Target: osmotically inducible protein OsmC from Actinomycetes.

Target sequence: MAELHVDVRVAAGSRVGDLSPAYVIPHPWTDGGIAVEGGGTGAHLLLTAVACCVLNDVFREAEPGIPVDGVLVGASGDFDSETWSTTAIDYDVSIDSPEAGDVIARLLETVEIVAEIPRVVRGDVTVSRR

Starting minibinder sequence: SMDMSKLNDKQRRIAAEVQAAALRLYYMYKEAAKKGDKDGMKEVEDMLEKLIDDAKKMDPDVPKDFWDDMKDDFMDAFKKAAS

In silico complex, binder last:
């Protein structure tokens, strides 16, 4: 049973103000960068990478012309306190946009499918010290 | 309204690529409608038809009603954008 619940939030654009960020990451799509709310443990940083991947995929997939004013992504997982592993990461996405809601829903659906690739690759990737 | 739950991982990735292309067509349609460009609007509708026809050829195991549902959803989005 996982004993440690970990969560982070990341935001860009109009949603940065929702956070009290620990740090900000430079961001190609927004001048204000990606605000990160969460800790600096390995677990927090893993969730931050997932959340930022999703956030950036929203901006990338919107480049055809969908106006995106801001994005907020929350990610969470329960980590086993003895092994420091997890079997599930959950995330949610909020998009500020003047675009029609059904079009935004299609954008999110595309992103959810595209973002699955990094998680699958992580399961098959060997990590070693050189 | 499309149901991707019945698609395998490879089919879902193809469907996502087609959906992304259709979103681009949606914006082209929206721009043509803003200009009153009726010929441009028709051209984009024809592009959507061709996109869906090409998708049907890529993976014949995907049910044809999945692709037809995607086309209908985007044609409805076109109509809303023009109104």

Nothing here was measured in the lab; all structures and all effects on binding are a model's predictions.

Round 1 made the change K80R in helix 3 of the binder, where the lysine formed a salt bridge with target D102. The variant underperformed the starting design in silico and could not be placed on the target with confidence. Arginine keeps the positive charge, so the known contacts did not explain the drop. The starting design remained the parent sequence, the best design so far and the base for the next change.

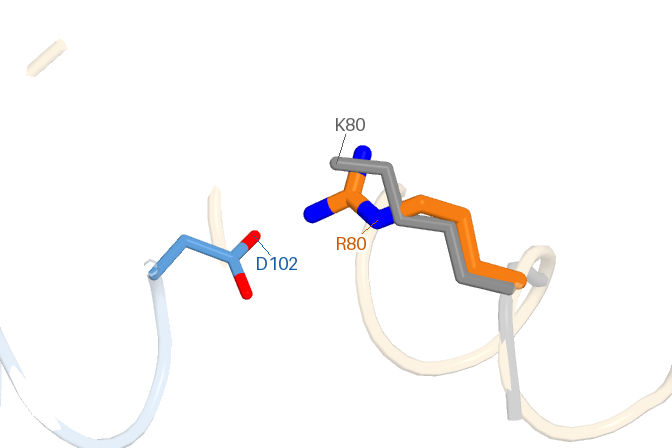
K80R beside target D102, with the old side chain in gray, the new one in orange and the target residue in blue. The close-ups each come from a single predicted structure, whose polar contacts are dashed; a bond that most other predictions lack is treated as absent in the text.

Round 2 tested R12F in helix 1, replacing an arginine that lay against target I113. Predicted affinity decreased, and no reliable binding mode emerged. Phenylalanine would ordinarily suit an isoleucine neighbor, so the flexibility or charge of arginine may have mattered as well as its nonpolar stem. R12 was kept.

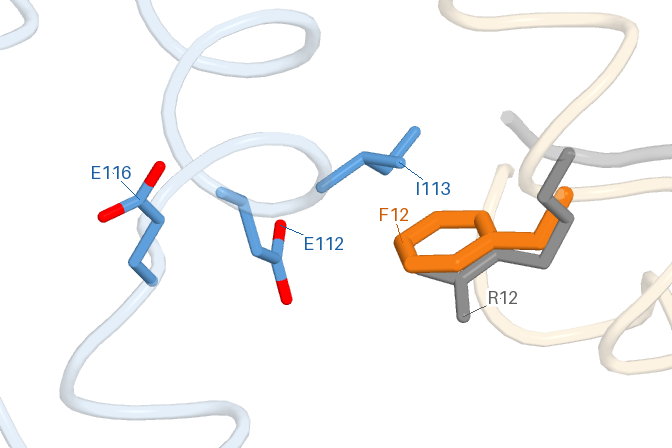
R12F with target residues E112, I113 and E116.

In round 3 the change was R24V, at a helix 1 position that rested on P64 in a target loop. It was predicted to be deleterious and was dropped. The modelled complex was too uncertain to show new contacts, but a short, branched valine probably could not reach the loop as arginine had.

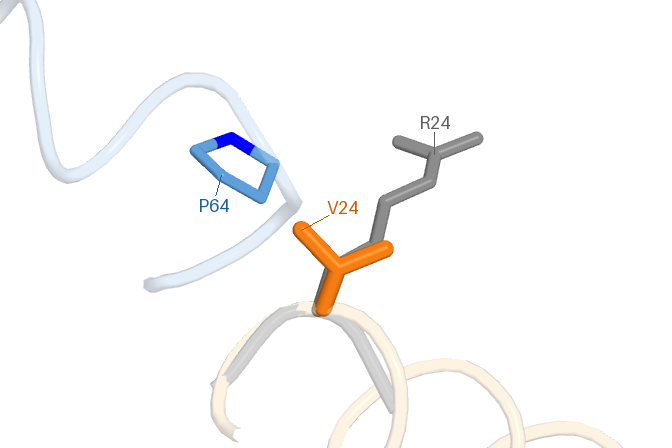
R24V next to target P64.

Round 4 introduced D73Y in helix 3, where the aspartate made a salt bridge with target R106. Predicted affinity increased. The tyrosine packed against R106 and formed hydrogen bonds to both the side chain and the backbone of target D102. Its ring and hydroxyl together apparently outweighed the lost charge pair by engaging neighboring turns of the target helix. D73Y became part of the parent sequence.

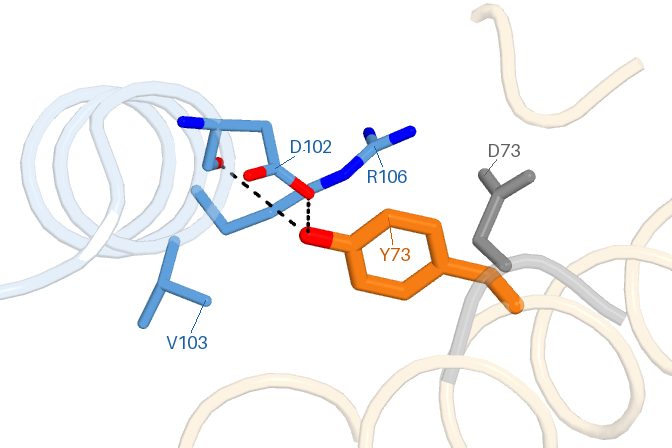
D73Y with target residues D102, V103 and R106.

Round 5 tried R24H. In the new parent sequence, binder R24 paired with target E61 in addition to touching P64. The variant underperformed by a wide margin in silico, and its position on the target was unresolved. Histidine is shorter than arginine and mostly uncharged at neutral pH. Taken with the valine result, this suggested a need for a long, positive side chain, and R24 stayed.

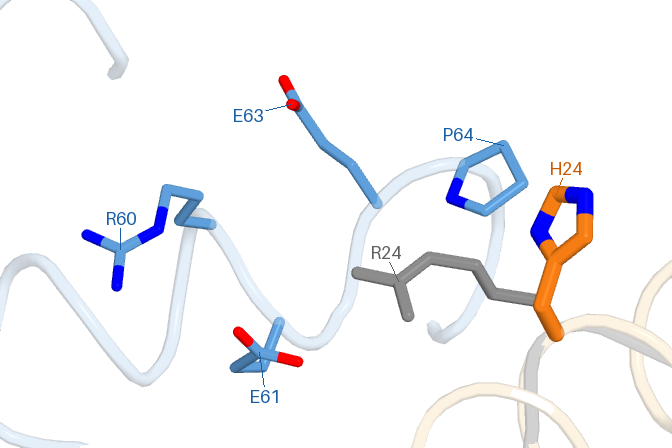
R24H with target residues R60, E61, E63 and P64.

Round 6 made the change R12P at the helix 1 arginine that leaned on target I113. This was predicted to be very harmful and was discarded. No trustworthy complex was obtained. Proline lacks the backbone NH needed for helical hydrogen bonding, so it may have distorted helix 1 as well as removing the long side chain.

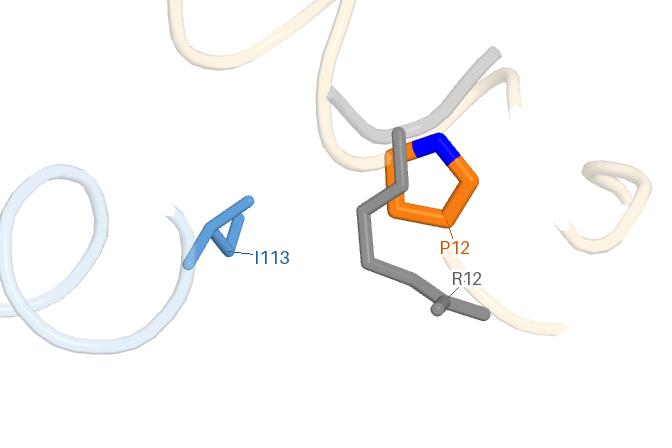
R12P beside target I113.

Round 7 moved one residue along helix 1 with R13M. The arginine sat close to target R119, a potentially repulsive pairing of like charges. Predicted affinity was lower than for the parent sequence, which was retained. The binder adopted a different placement, in which M13 only grazed target I113. The arginine may have helped to orient the binder, although its contacts did not show how.

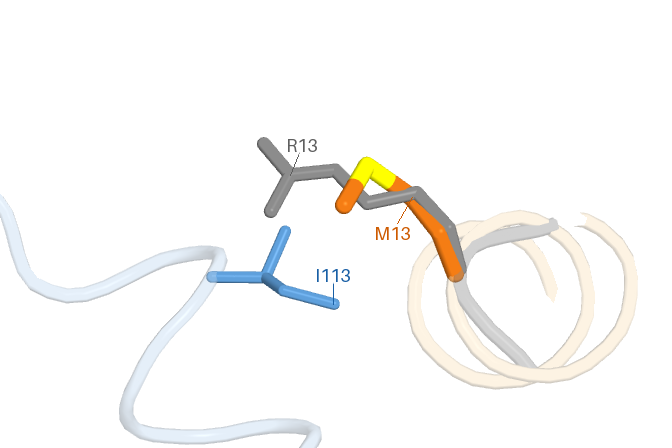
R13M with target I113.

Round 8 tested A16V, at a helix 1 alanine that sat against target I113. The change was predicted to be strongly deleterious, and the variant had no well-defined docking position. A plausible reading is that the binder and target helices approached too closely here to admit a branched side chain; valine also favors helices less than alanine does. A16 was kept.

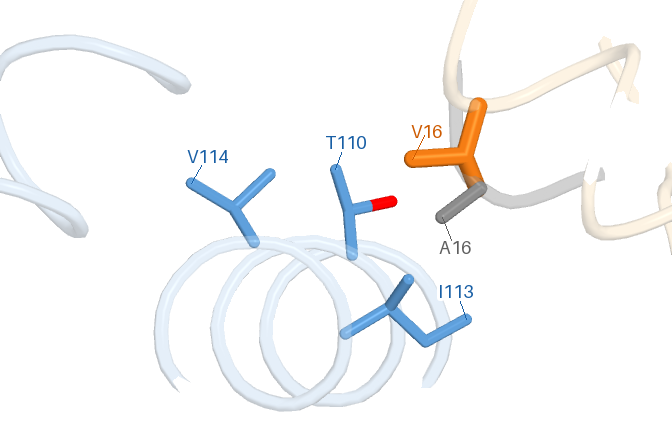
A16V with target residues T110, I113 and V114.

In round 9 the change was Q19M, in helix 1. The glutamine lay along target R106 and made hydrogen bonds to that residue's backbone and to target E109 and T110. Predicted affinity decreased sharply, and the change was dropped. The structure was too uncertain to assign contacts to M19. Methionine is similar in length but has no amide, so the loss of the hydrogen bonds was the likely cause.

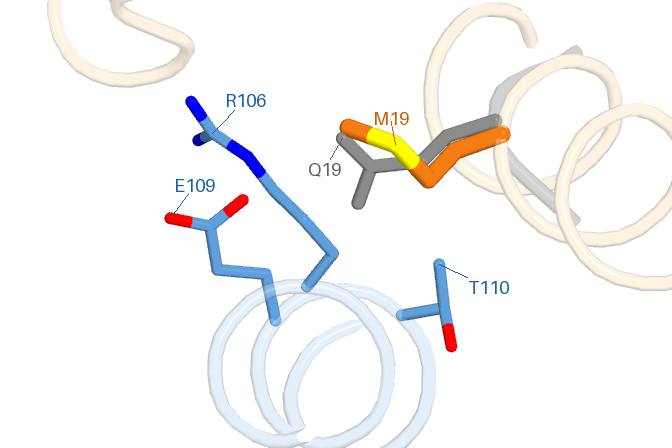
Q19M with target residues R106, E109 and T110.

Round 10 introduced Y27A, further along helix 1, where the tyrosine covered G65 in the target loop. The variant greatly underperformed the parent sequence in silico and gave no dependable bound structure. Glycine leaves the backbone exposed for a flat ring to lie on, and the methyl group of alanine was probably too small to take over that role. Y27 stayed.

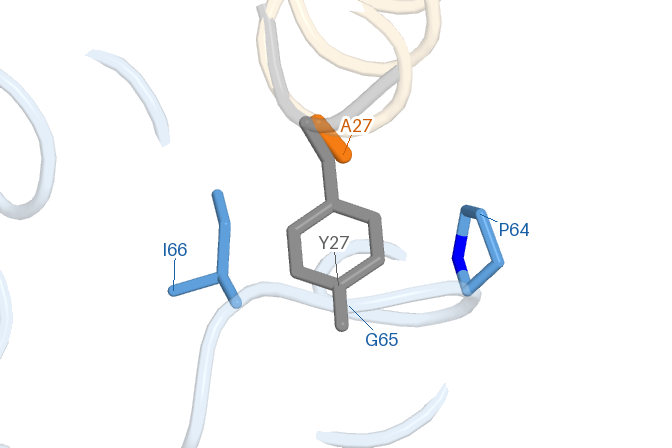
Y27A with target loop residues P64, G65 and I66.

Round 11 tried R13E, reversing the charge of the binder arginine near target R119. Predicted affinity was much lower, so the parent sequence was unchanged. Glutamate might have been expected to pair with R119, but no convincing complex appeared. As with methionine, relieving the apparent repulsion seemed to be worth less than whatever the arginine contributed.

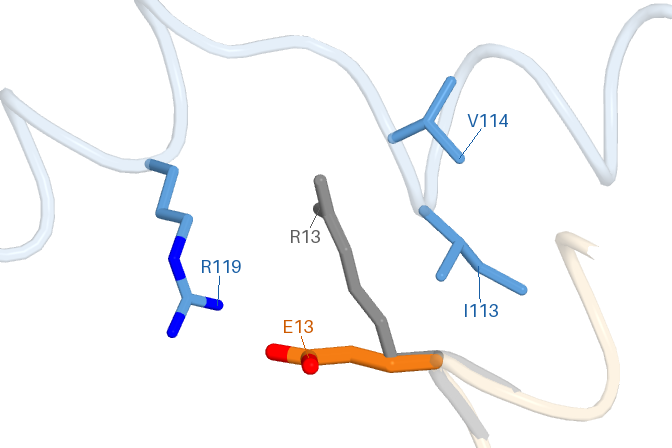
R13E with target residues I113, V114 and R119.

Round 12 made the change Y26R in helix 1. The tyrosine hydrogen-bonded to target E99 and packed against both E99 and V103. The change was predicted to be beneficial. R26 formed a salt bridge with E99 while keeping the contact with V103. Elsewhere, binder K30 lost its own salt bridge to E99, and binder R24 no longer touched target P64. Arginine probably suited this site because it offered a charged tip to the glutamate and a nonpolar stem to the valine. Y26R joined D73Y in the parent sequence.

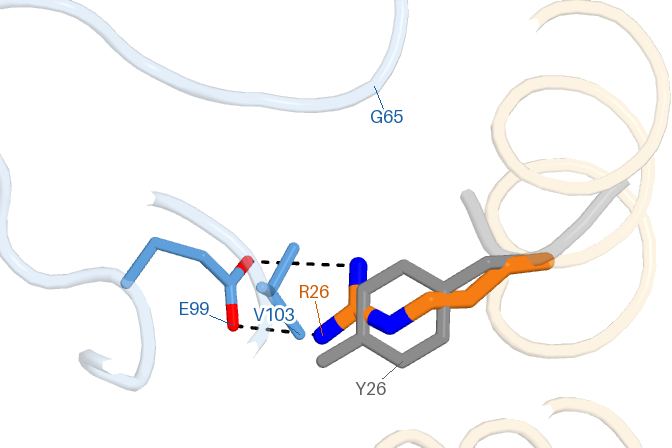
Y26R with target residues G65, E99 and V103.

Round 13 tested M4F in the binder's N-terminal loop, where the methionine rested against target E109. The change was predicted to be neutral. F4 touched both E109 and I113 on the target, and binder R13 came close to target R119 again. Extra packing from a possibly mobile loop seemed to add little, and M4 was retained.

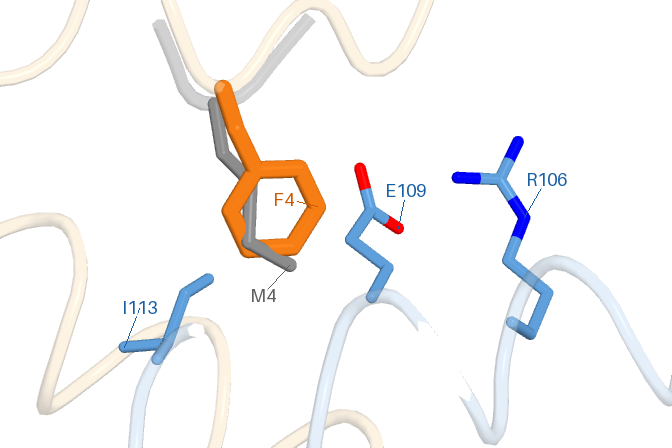
M4F with target residues R106, E109 and I113.

In round 14 the change was Y27R, at the helix 1 tyrosine that now lay across target P64 and G65. Predicted affinity decreased steeply, and the variant was set aside. Its placement was too doubtful to interpret. Since neither a small side chain nor a long, charged one had replaced tyrosine successfully, this stretch of loop probably favored a broad aromatic face.

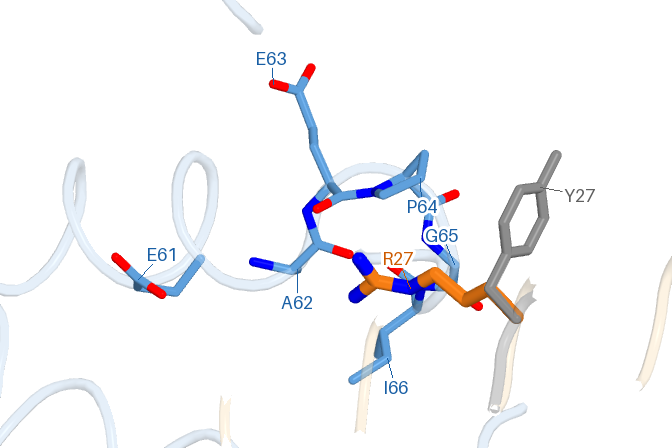
Y27R with target residues E61 through I66.

Round 15 applied K80R to the D73Y+Y26R parent sequence, in which the helix 3 lysine had no consistent contact with the target. The variant outperformed that parent in silico. R80 formed a salt bridge with target D102, and binder R13 moved near target R119. The same change had been predicted to be harmful in round 1, when lysine already made that bridge. Here the longer reach of arginine may have restored a missing interaction, so its value appeared to depend on the surrounding residues. K80R was carried forward.

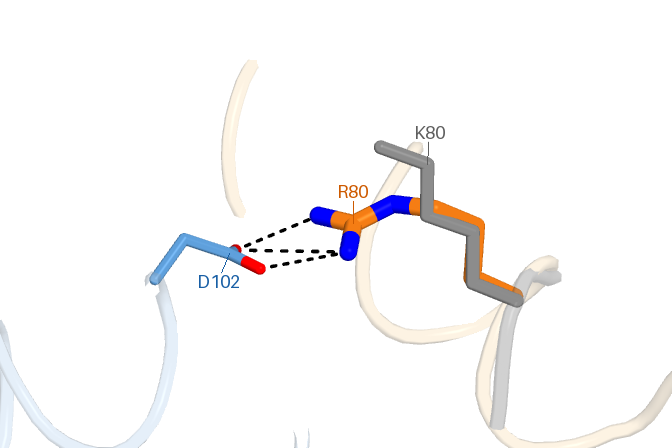
K80R beside target D102.

Round 16 introduced R13S. In this parent sequence, binder R13 made a salt bridge with target E116 while lying near target R119. The change was predicted to be highly deleterious and was not kept. No credible binding mode was found. Serine has neither the length nor the charge to bridge to E116, and attraction to that acidic residue could also explain why methionine and glutamate had fared poorly here.

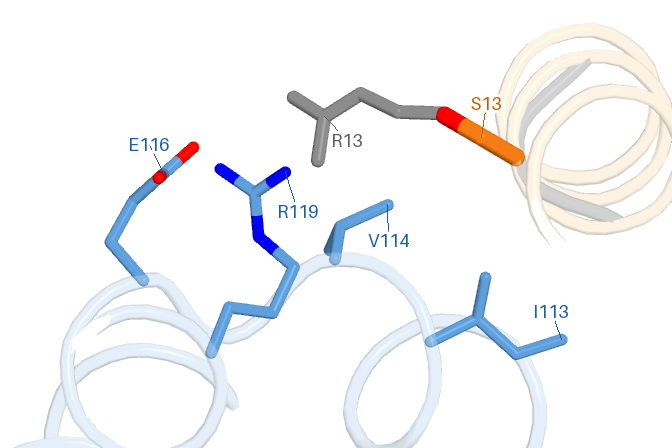
R13S with target residues I113, V114, E116 and R119.

Round 17 tried Y73F in helix 3, where the tyrosine hydrogen-bonded to target D102 and lay against target R106. Predicted affinity was far lower, and the binder could not be positioned reliably. The two side chains differ only by a hydroxyl, which pointed to the hydrogen bond with D102 as an important part of the tyrosine's contribution. Y73 stayed.

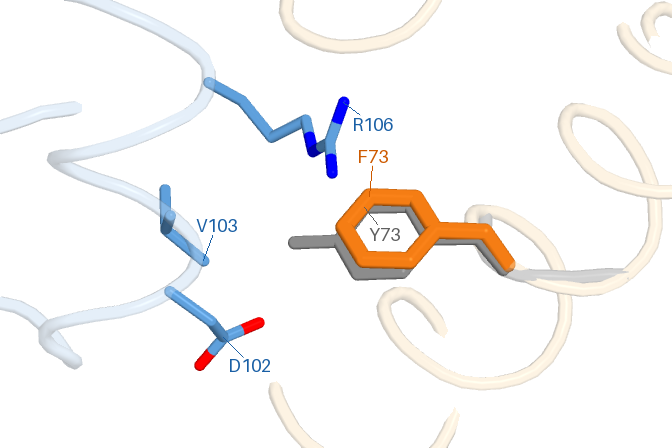
Y73F with target residues D102, V103 and R106.

Round 18 tested Y73S, replacing the same tyrosine that spanned target D102 and R106. The variant underperformed heavily in silico and was dropped. S73 made a hydrogen bond to R106 but none to D102. Binder F74 came to rest on R106, while binder L23 lost its contact with that residue. Together with Y73F, this suggested that the site needed both a hydroxyl and a ring to hold it within reach of D102.

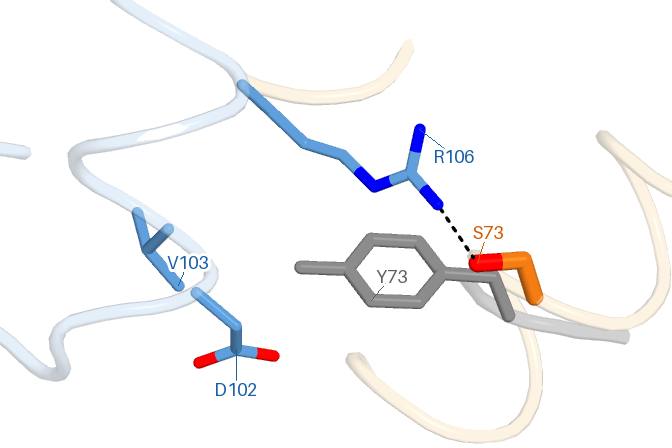
Y73S with target residues D102, V103 and R106.

Round 19 made the change Q19Y, at the helix 1 glutamine that touched target R106 and hydrogen-bonded to its backbone and to target E109 and T110. It was predicted to be severely harmful and was not adopted. The bound arrangement was left uncertain. Tyrosine can form hydrogen bonds, but like methionine it probably could not reproduce those of the amide, and its ring may have crowded the target helix.

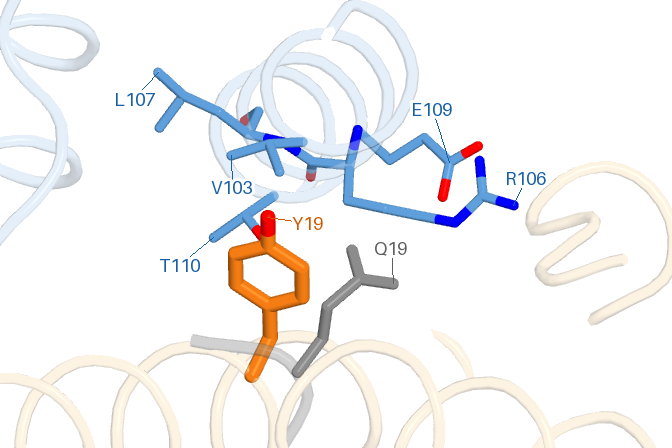
Q19Y with target residues V103, R106, L107, E109 and T110.

The best design of the series was Y26R+D73Y+K80R. It far outperformed the starting design in silico, and its interface was predicted with confidence.

Final minibinder sequence: SMDMSKLNDKQRRIAAEVQAAALRLRYMYKEAAKKGDKDGMKEVEDMLEKLIDDAKKMDPDVPKDFWDDMKDYFMDAFKRAAS

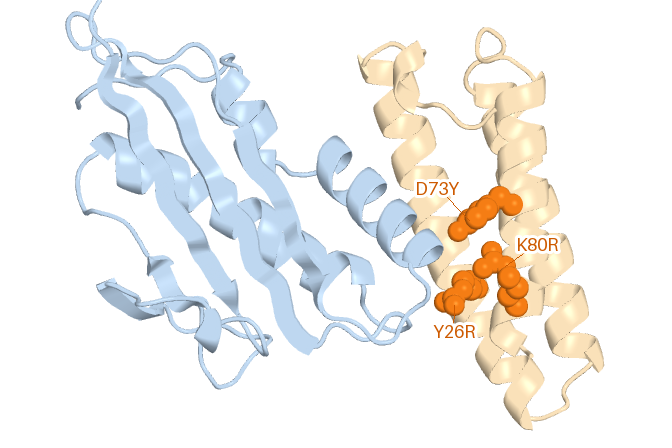
The whole final complex, with the target in pale blue, the binder in pale orange and the side chains of Y26R, D73Y and K80R as orange spheres.

Overall, the predictions favored a binder that engaged the target helix from D102 to R119 with closely matched side chains. At the center, they favored an amide at binder position 19 for the backbone of target R106 and for E109 and T110, and a small alanine at position 16 against target I113. At position 73 they favored tyrosine, with its ring on target R106 and its hydroxyl at D102. Binder Y27 supplied an aromatic surface for target P64 and G65. Binder M2 and L23 also touched R106 but were never varied, and position 4 accepted methionine or phenylalanine about equally.

Around that center, the predictions favored arginines that reached the target's acidic residues: binder R13 to E116, R24 to E61, R26 to E99 and R80 to D102. The last of these was predicted to be helpful only in the design that already carried R26 and Y73. Arginine was also preferred at position 12, against target I113. The changes to avoid, on these predictions, were proline within helix 1, added bulk at position 16, loss of the amide at 19, loss of the ring at 27, loss of either the ring or the hydroxyl at 73, and replacement of the arginines at 12, 13 and 24, even where a nearby like charge made one look unfavorable.